User: What does the starting design look like, and how does it sit on its target, a VapC45 PIN-like domain protein from Flavobacteriaceae?

Target: MMKIYIDSNYPRPVLKILEDVHNLQKQKKYEIERWEDNEINENDLKDSIFLVVDFQKKGISIPIIKQSEEGYKTIVCRVMDEKIDRFEFAMTVLRVWPHIIEKSDSKDKLFSFNYGGKKLRGVKIKNE

Starting nanobody: QVQLQESGGGLVQPGGSLRLSCAASGSIIRLYAVGWYRQAPGKQREPVAISSALGDTEYAEPVKGRFTISRDNAQNKVYLQMNSLKPEDTAVYYCWLQGYTPRSDSWGQGTQVTVSS

Computed backbone of the complex, before any changes:
């Protein structure tokens, strides 16, 4: 069972929708884990997806890049806007969600999408 | 690195109030989810109150209506106002700043809250 850890900055009402739709499908391929919960399965961390939010305006924060290099599959919502509309944020997550699930099988470890966007993109990690 | 320092714990009678403070350094809390967890003796650490970077808040069910989390982004501080305290609120309270995996979260050293008659 793959786990998707959702950082606390994502709007919680949209997570409820995602969980309810998952239960209706009757085939459990993944489980949504709220970050603030204290139940951590250490054996599952490498096989998990970390869905995070990055508020840094200049590129993707270095700790996010570093954790993807350590093998933690990370999908980052980049928020560069000064004002955030909760409906747009929720719509962004719903719009991108099928692409997030599709990339669960990818060998790549870092993907991003923008608040207000509709595309999930691979992030090339620059090597020197 | 990130350092979180709690203050404001102590001994209080049931029905009393306390205000916890957490000073953060090495990080700008405006950009992160922050919150408070607690750990009673012999139990796992559990979330109490969380403030997203956008200011949305969530509370554990036993504390709803009694506790209020707030943040001061300009002073880089997080607060927990604890009202109508009960003996079951007795615990060490930890300030928390979310990382990008559970392993990269930042934690304070904790402040003891004891509610006893």
């Amino acid at each position: 069972m793959m786990k998707i850890y959702i950082d606390s900055n994502y709007p919680r009402p949209v997570l409820k929708i995602l969980e309810d739709v998952h239960n209706l499908q009757k085939q459990k391929k993944y489980e949504i884990e709220r970050w603030e919960d204290n139940e951590i399965n250490e054996n599952d961390l490498k096989d998990s997806i970390f869905l995070v939010v990055d508020f840094q305006k200049k590129g993707i924060s270095i700790p996010i890049i570093k954790q993807s290099e350590e093998g933690y599959k990370t999908i980052v919502c980049r928020v560069m806007d000064e004002k955030i509309d909760r409906f747009e944020f929720a719509m962004t997550v719903l719009r991108v969600w099928p692409h997030i699930i599709e990339k669960s099988d990818s060998k790549d470890k870092l993907f991003s999408f923008n608040y207000g966007g509709k595309k999930l993109r691979g992030v090339k990690i620059k090597n020197e | 690195q990130v350092q979180l320092q709690e203050s404001g714990g102590g001994l209080v009678q049931p029905g009393g109030s306390l205000r916890l403070s957490c000073a953060a350094s090495g990080s700008i809390i405006r950009l992160y989810a922050v919150g408070w967890y607690r750990q009673a003796p012999g139990k796992q650490r559990e979330p109490v109150a969380i403030s997203s970077a956008l200011g949305d808040t969530e509370y554990a069910e036993p504390v709803k209506g009694r506790f209020t989390i707030s943040r001061d982004n300009a002073q880089n501080k997080v607060y927990l106002q604890m009202n109508s305290l009960k003996p079951e609120d007795t615990a060490v309270y930890y300030c928390w700043l979310q990382g990008y995996t559970p392993r990269s979260d930042s934690w304070g050293q904790g402040t003891q809250v004891t509610v006893s008659s």

Model: All structures and binding changes here are computed, not measured. Numbering is sequential along each chain, not by an antibody scheme.

In CDR2, the binder's A53 and L54 rest against target F55, while D56 and E58 pair with target R86 and R12. In CDR3, Q98 hydrogen-bonds to target D7 and S8, Y100 and P102 fill hydrophobic patches, and R103 pairs with target E42. Framework Y37 and P47 meet target E36.

User: The first step makes Y32H in CDR1 and A53N in CDR2. Does this variant outperform the start?

Model: No, it is predicted to underperform badly. H32 gives up the tyrosine's slight contact with target N9. N53 stays against target F55 and adds a hydrogen bond to N9, so the contacts hardly explain the drop.

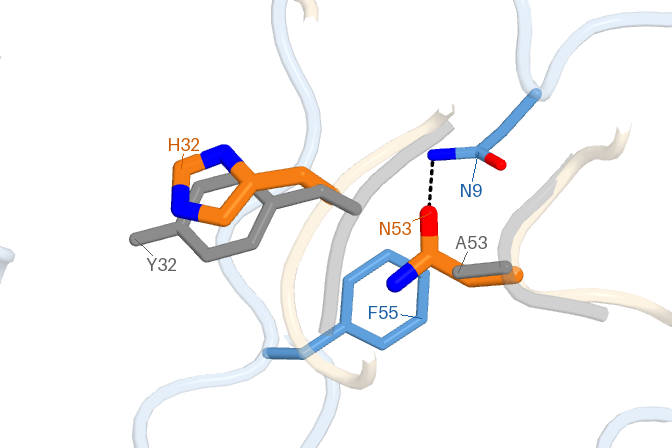
Y32H and A53N near target N9 and F55, with old side chains gray, new ones orange and target residues blue. Dashes in these pictures mark polar contacts in a single prediction; some don't hold up in repeat predictions, and the text doesn't count them.

User: Do S52E and D56G, both in CDR2, compromise binding?

Model: Yes, severely, by the prediction, and the complex has no reliable arrangement. S52 only grazes target S8 and N9, where a larger, charged glutamate may not fit. Glycine also cannot replace D56's salt bridge to target R86. Either could be responsible.

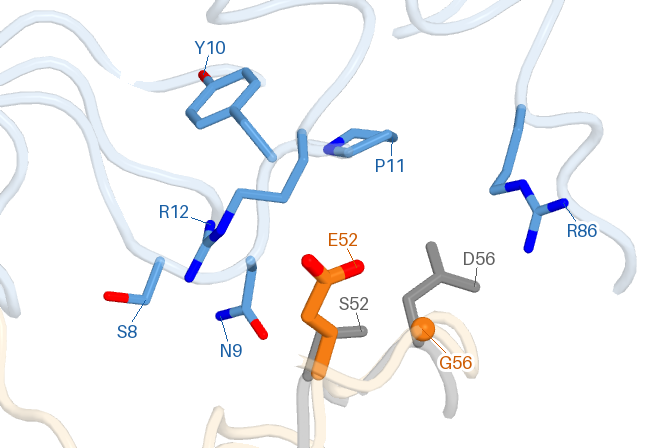
S52E and D56G with target S8 to R12 and R86.

User: How do A53K in CDR2, with T101D and D105Y in CDR3, affect the binder?

Model: It probably falls far below the start. K53 loses the backbone hydrogen bond to target N9. D101 loses its hold on target Q67 and sits near target E70, where like charges plausibly repel. Y105 lies against target W35 and bonds to the backbone there and at N38, without rescuing the combination.

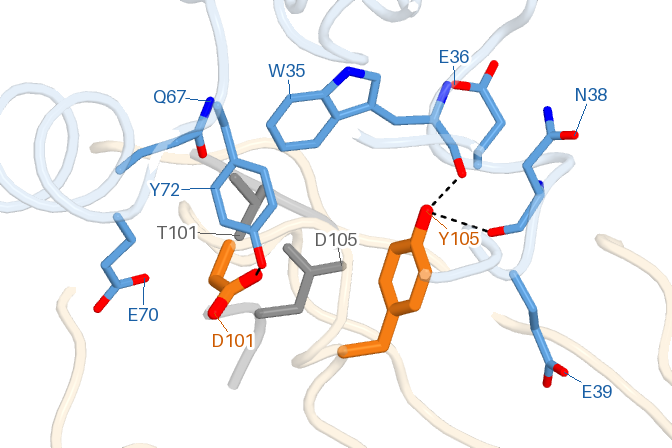
T101D and D105Y with target W35, N38, Q67 and E70.

User: Does a variant with I50V and D56E, both in CDR2, lose affinity?

Model: Yes, much of its predicted affinity is lost. The shorter V50 only skims target E36, and the binder's P47 loses that contact too. E56 still pairs with target R86, so keeping the salt bridge is not enough; looser packing may contribute.

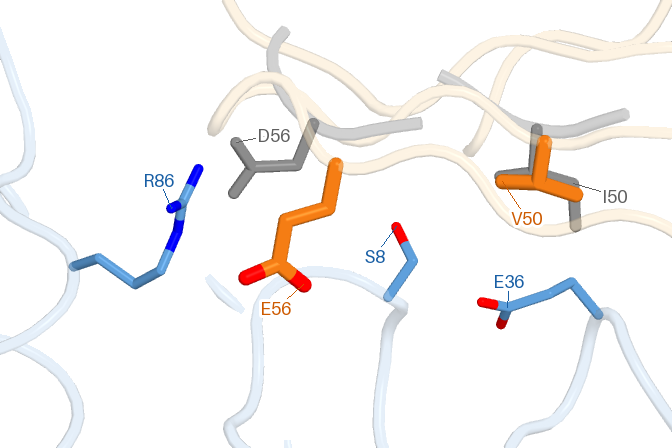
I50V and D56E with target S8, E36 and R86.

User: Could E58Y in CDR2, with Y100H and T101W in CDR3, cost some grip?

Model: Yes, the modelled grip loosens greatly. Y58 trades a salt bridge with target R12 for a hydrogen bond to its backbone. H100 loses target V52 and Q67, perhaps because a smaller, more polar ring fills that patch poorly. W101 adds contact with target W35 and P63, but the individual effects cannot be separated.

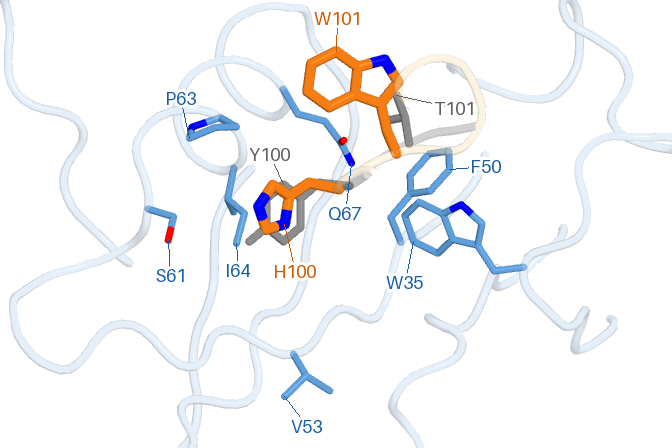
Y100H and T101W with target W35, P63, I64 and Q67.

User: Is it correct that I28D in CDR1 plus A53N outperforms the start?

Model: No, it is computed to do far worse. Position 28 has no lasting target contact either way, and N53 keeps alanine's contacts with target N9 and F55. The contacts leave this result unexplained.

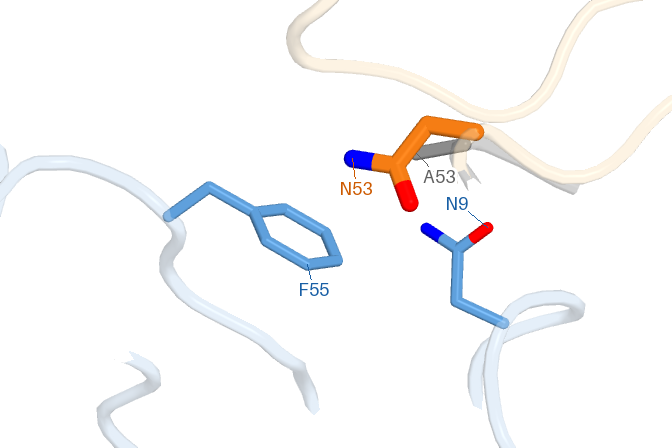
A53N beside target N9 and F55.

User: Do A33Y in CDR1 and D56S in CDR2 compromise binding?

Model: Yes, predicted binding suffers heavily, and the binder's placement becomes uncertain. Tyrosine brings a large ring to where alanine just brushes target S8 and N9, which might disturb the fit. Serine removes the charge that pairs with target R86.

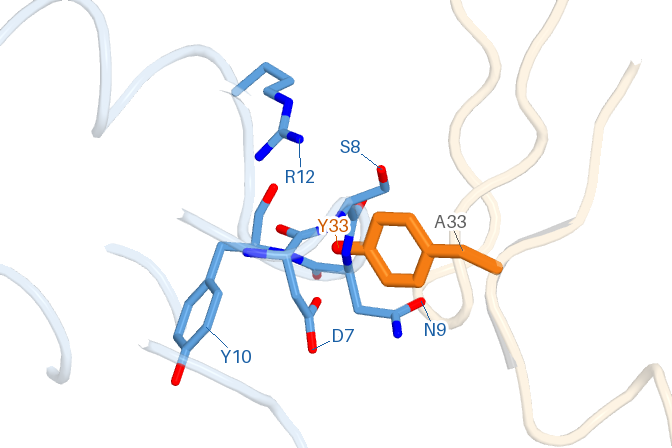
A33Y laid onto the earlier design's pose, with target D7 to Y10 and R12.

User: How does A53N combined with R103G in CDR3 compare with the best design so far?

Model: It probably does much worse than that design, still the start, and no dependable pose emerges. Glycine removes the side chain that reaches target E42 and Y72, and may loosen the loop. But A53N appears in other poor variants, so glycine cannot take the blame alone.

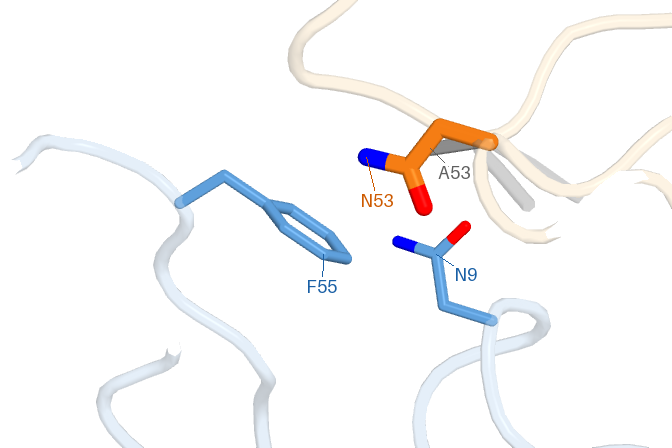
A53N with target N9 and F55.

User: Do L54R in CDR2 and G99S in CDR3 lose affinity?

Model: Yes, the expected loss is large, with no trustworthy binding position. L54 nestles among target F55, I84, R86 and F89. Arginine would bring a positive charge into that largely hydrophobic site, beside another arginine, which seems a poor match. G99 only grazes target W35, and serine's part is unclear.

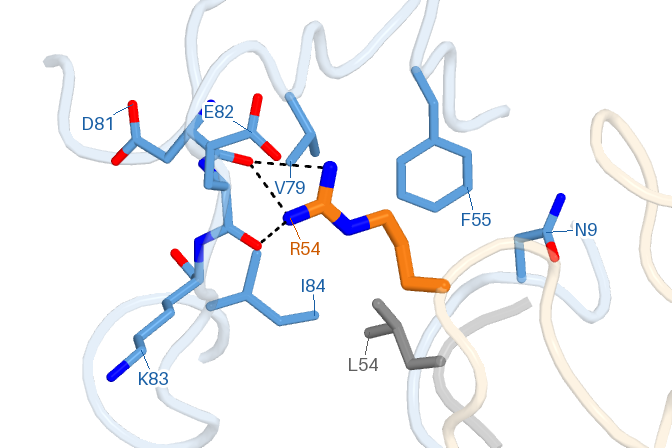
L54R with target F55, I84 and nearby residues.

User: Could A53S and D56T, both in CDR2, cost some grip?

Model: Yes, the predicted grip is far weaker. S53 keeps alanine's contacts with target N9 and F55, while neutral T56 hardly reaches target R86. The missing salt bridge is the visible loss and a plausible cause.

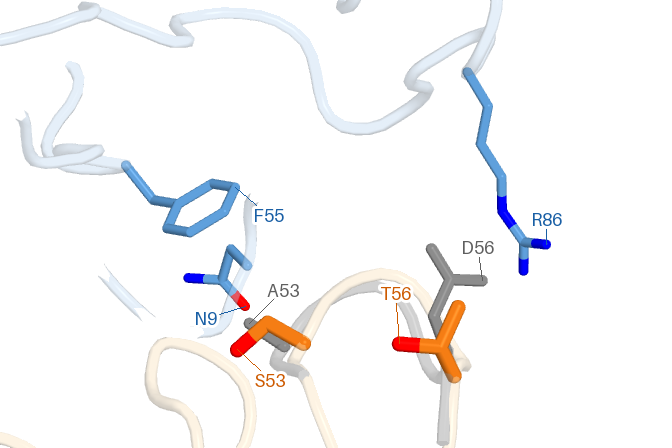
A53S and D56T with target N9, F55 and R86.

User: Does the variant with L31I in CDR1 and T101I in CDR3 outperform the start?

Model: No, it is predicted to be plainly worse, though less so than the earlier variants. I31 sits more firmly on target F55. I101 gains target F50 and Y72 but loses the backbone hydrogen bond to Q67, and the binder's P47 leaves target E36. Those losses may offset the added packing.

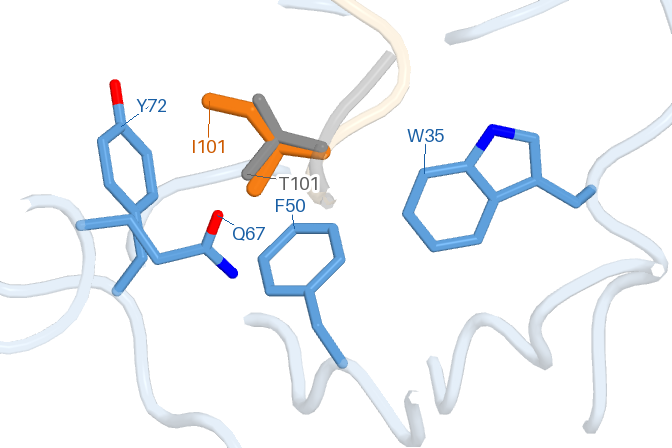
T101I with target W35, F50, Q67 and Y72.

User: Does T101I with Q98T, also in CDR3, compromise binding?

Model: Yes, computed binding falls sharply. Here I101 keeps its bond to target Q67, but the shorter T98 loses glutamine's hydrogen bonds to target D7 and S8. The binder's Y37 and P47 also leave target E36. This suggests that glutamine's polar reach helps seat the binder.

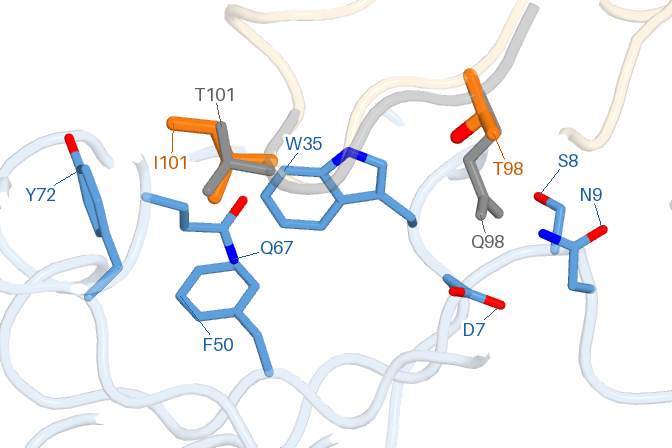
Q98T and T101I with target D7, S8, W35, F50 and Q67.

User: How do L31Q in CDR1, with G99A and R103I in CDR3, affect the binder?

Model: It probably outperforms the start by a clear margin, and it becomes the best design so far. Q31 settles against target F55, which leucine only brushes. A99, like glycine, just grazes target W35. I103 gives up the salt bridge to target E42 and the hydrogen bond to Y72, and instead lies against E42 and L45. Hydrophobic contact may suit that spot, though no substitution can be credited alone. All three carry forward.

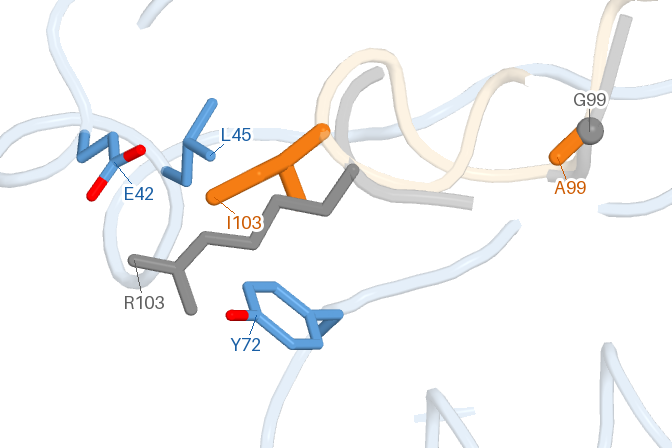
R103I and G99A with target E42, L45 and Y72.

User: On that design, do A33Y in CDR1, with Y100F and I103M in CDR3, lose affinity?

Model: Yes, predicted affinity drops steeply, so none is kept. Y33 presses against target S8 and N9 and hydrogen-bonds to R12, while the binder's Y37 and P47 lose target E36, as though the larger ring shifts the binder. F100 keeps its hydrophobic contacts but loses the backbone bond to target Q67. M103 retains isoleucine's contacts and adds target I40.

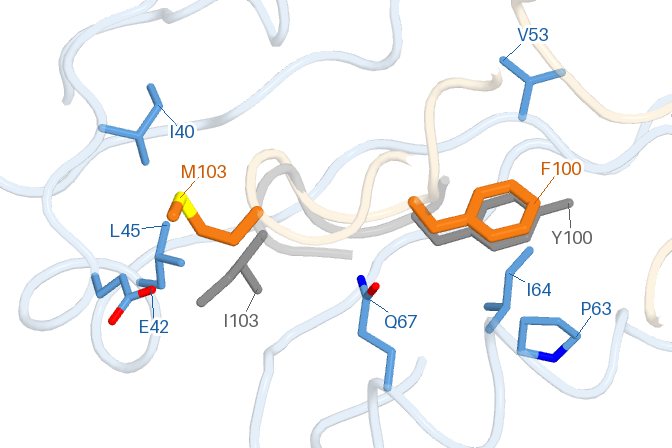
Y100F and I103M with target I40, E42, L45, P63, I64 and Q67.

User: Could Y32K in CDR1 and E58V in CDR2 cost the best design so far some grip?

Model: No, the modelled grip clearly tightens, and both are kept. K32, like tyrosine, only skims target N9. In the preceding best design, E58 rests on target R12 and pairs with R34, but also lies near the negative E36. V58 gives up the pairing and barely reaches R12, while the binder's S52 now meets target N9. Relief of repulsion may help, but it is not the whole story: the variant containing neutral Y58 fares poorly, albeit with other substitutions.

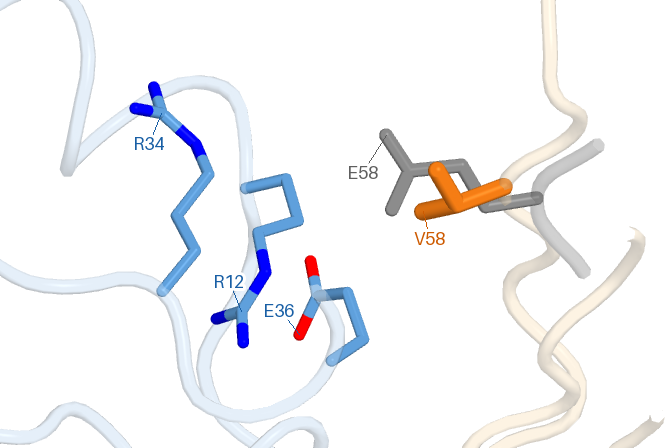
E58V with target R12, R34 and E36.

User: Which design is best overall?

Model: The one carrying L31Q, Y32K, E58V, G99A and R103I. It is predicted to bind far better than the start, with a confidently modelled interface.

Final nanobody: QVQLQESGGGLVQPGGSLRLSCAASGSIIRQKAVGWYRQAPGKQREPVAISSALGDTVYAEPVKGRFTISRDNAQNKVYLQMNSLKPEDTAVYYCWLQAYTPISDSWGQGTQVTVSS

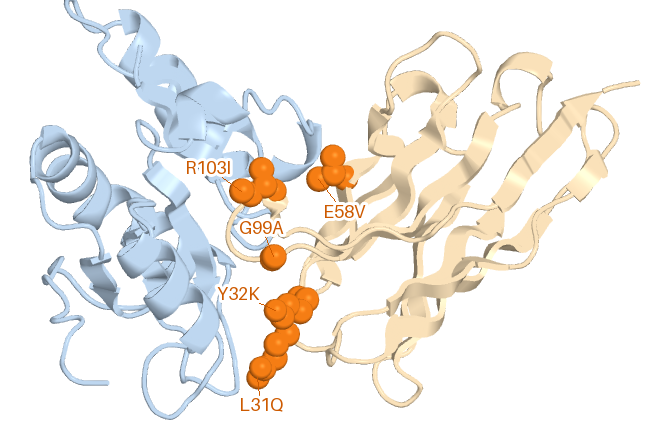
The final complex, with the target pale blue, the binder pale orange and side chains that differ from the start as orange spheres.

User: What does this target want from a binder?

Model: The predictions favor keeping the core contacts. In CDR2, that means hydrophobic L54 among target F55, I84 and F89, small A53 beside target N9, and acidic D56 facing target R86. In CDR3, it means long, polar Q98 at target D7 and S8, aromatic Y100 on target V52, P63 and I64, and P102 against target W35, I40 and F50. The binder's Y37, P47 and I50 stay around target E36.

Around that core, they favor Q31 against target F55 with A99 and a hydrophobic I103 by target L45, and K32 with a small, neutral V58. They disfavor bulk at binder positions 33 and 53, charge at 52 and 54, an acid at 101 near target E70, and shortening 50 or 98. Every step combines substitutions, so each single-position preference remains an inference.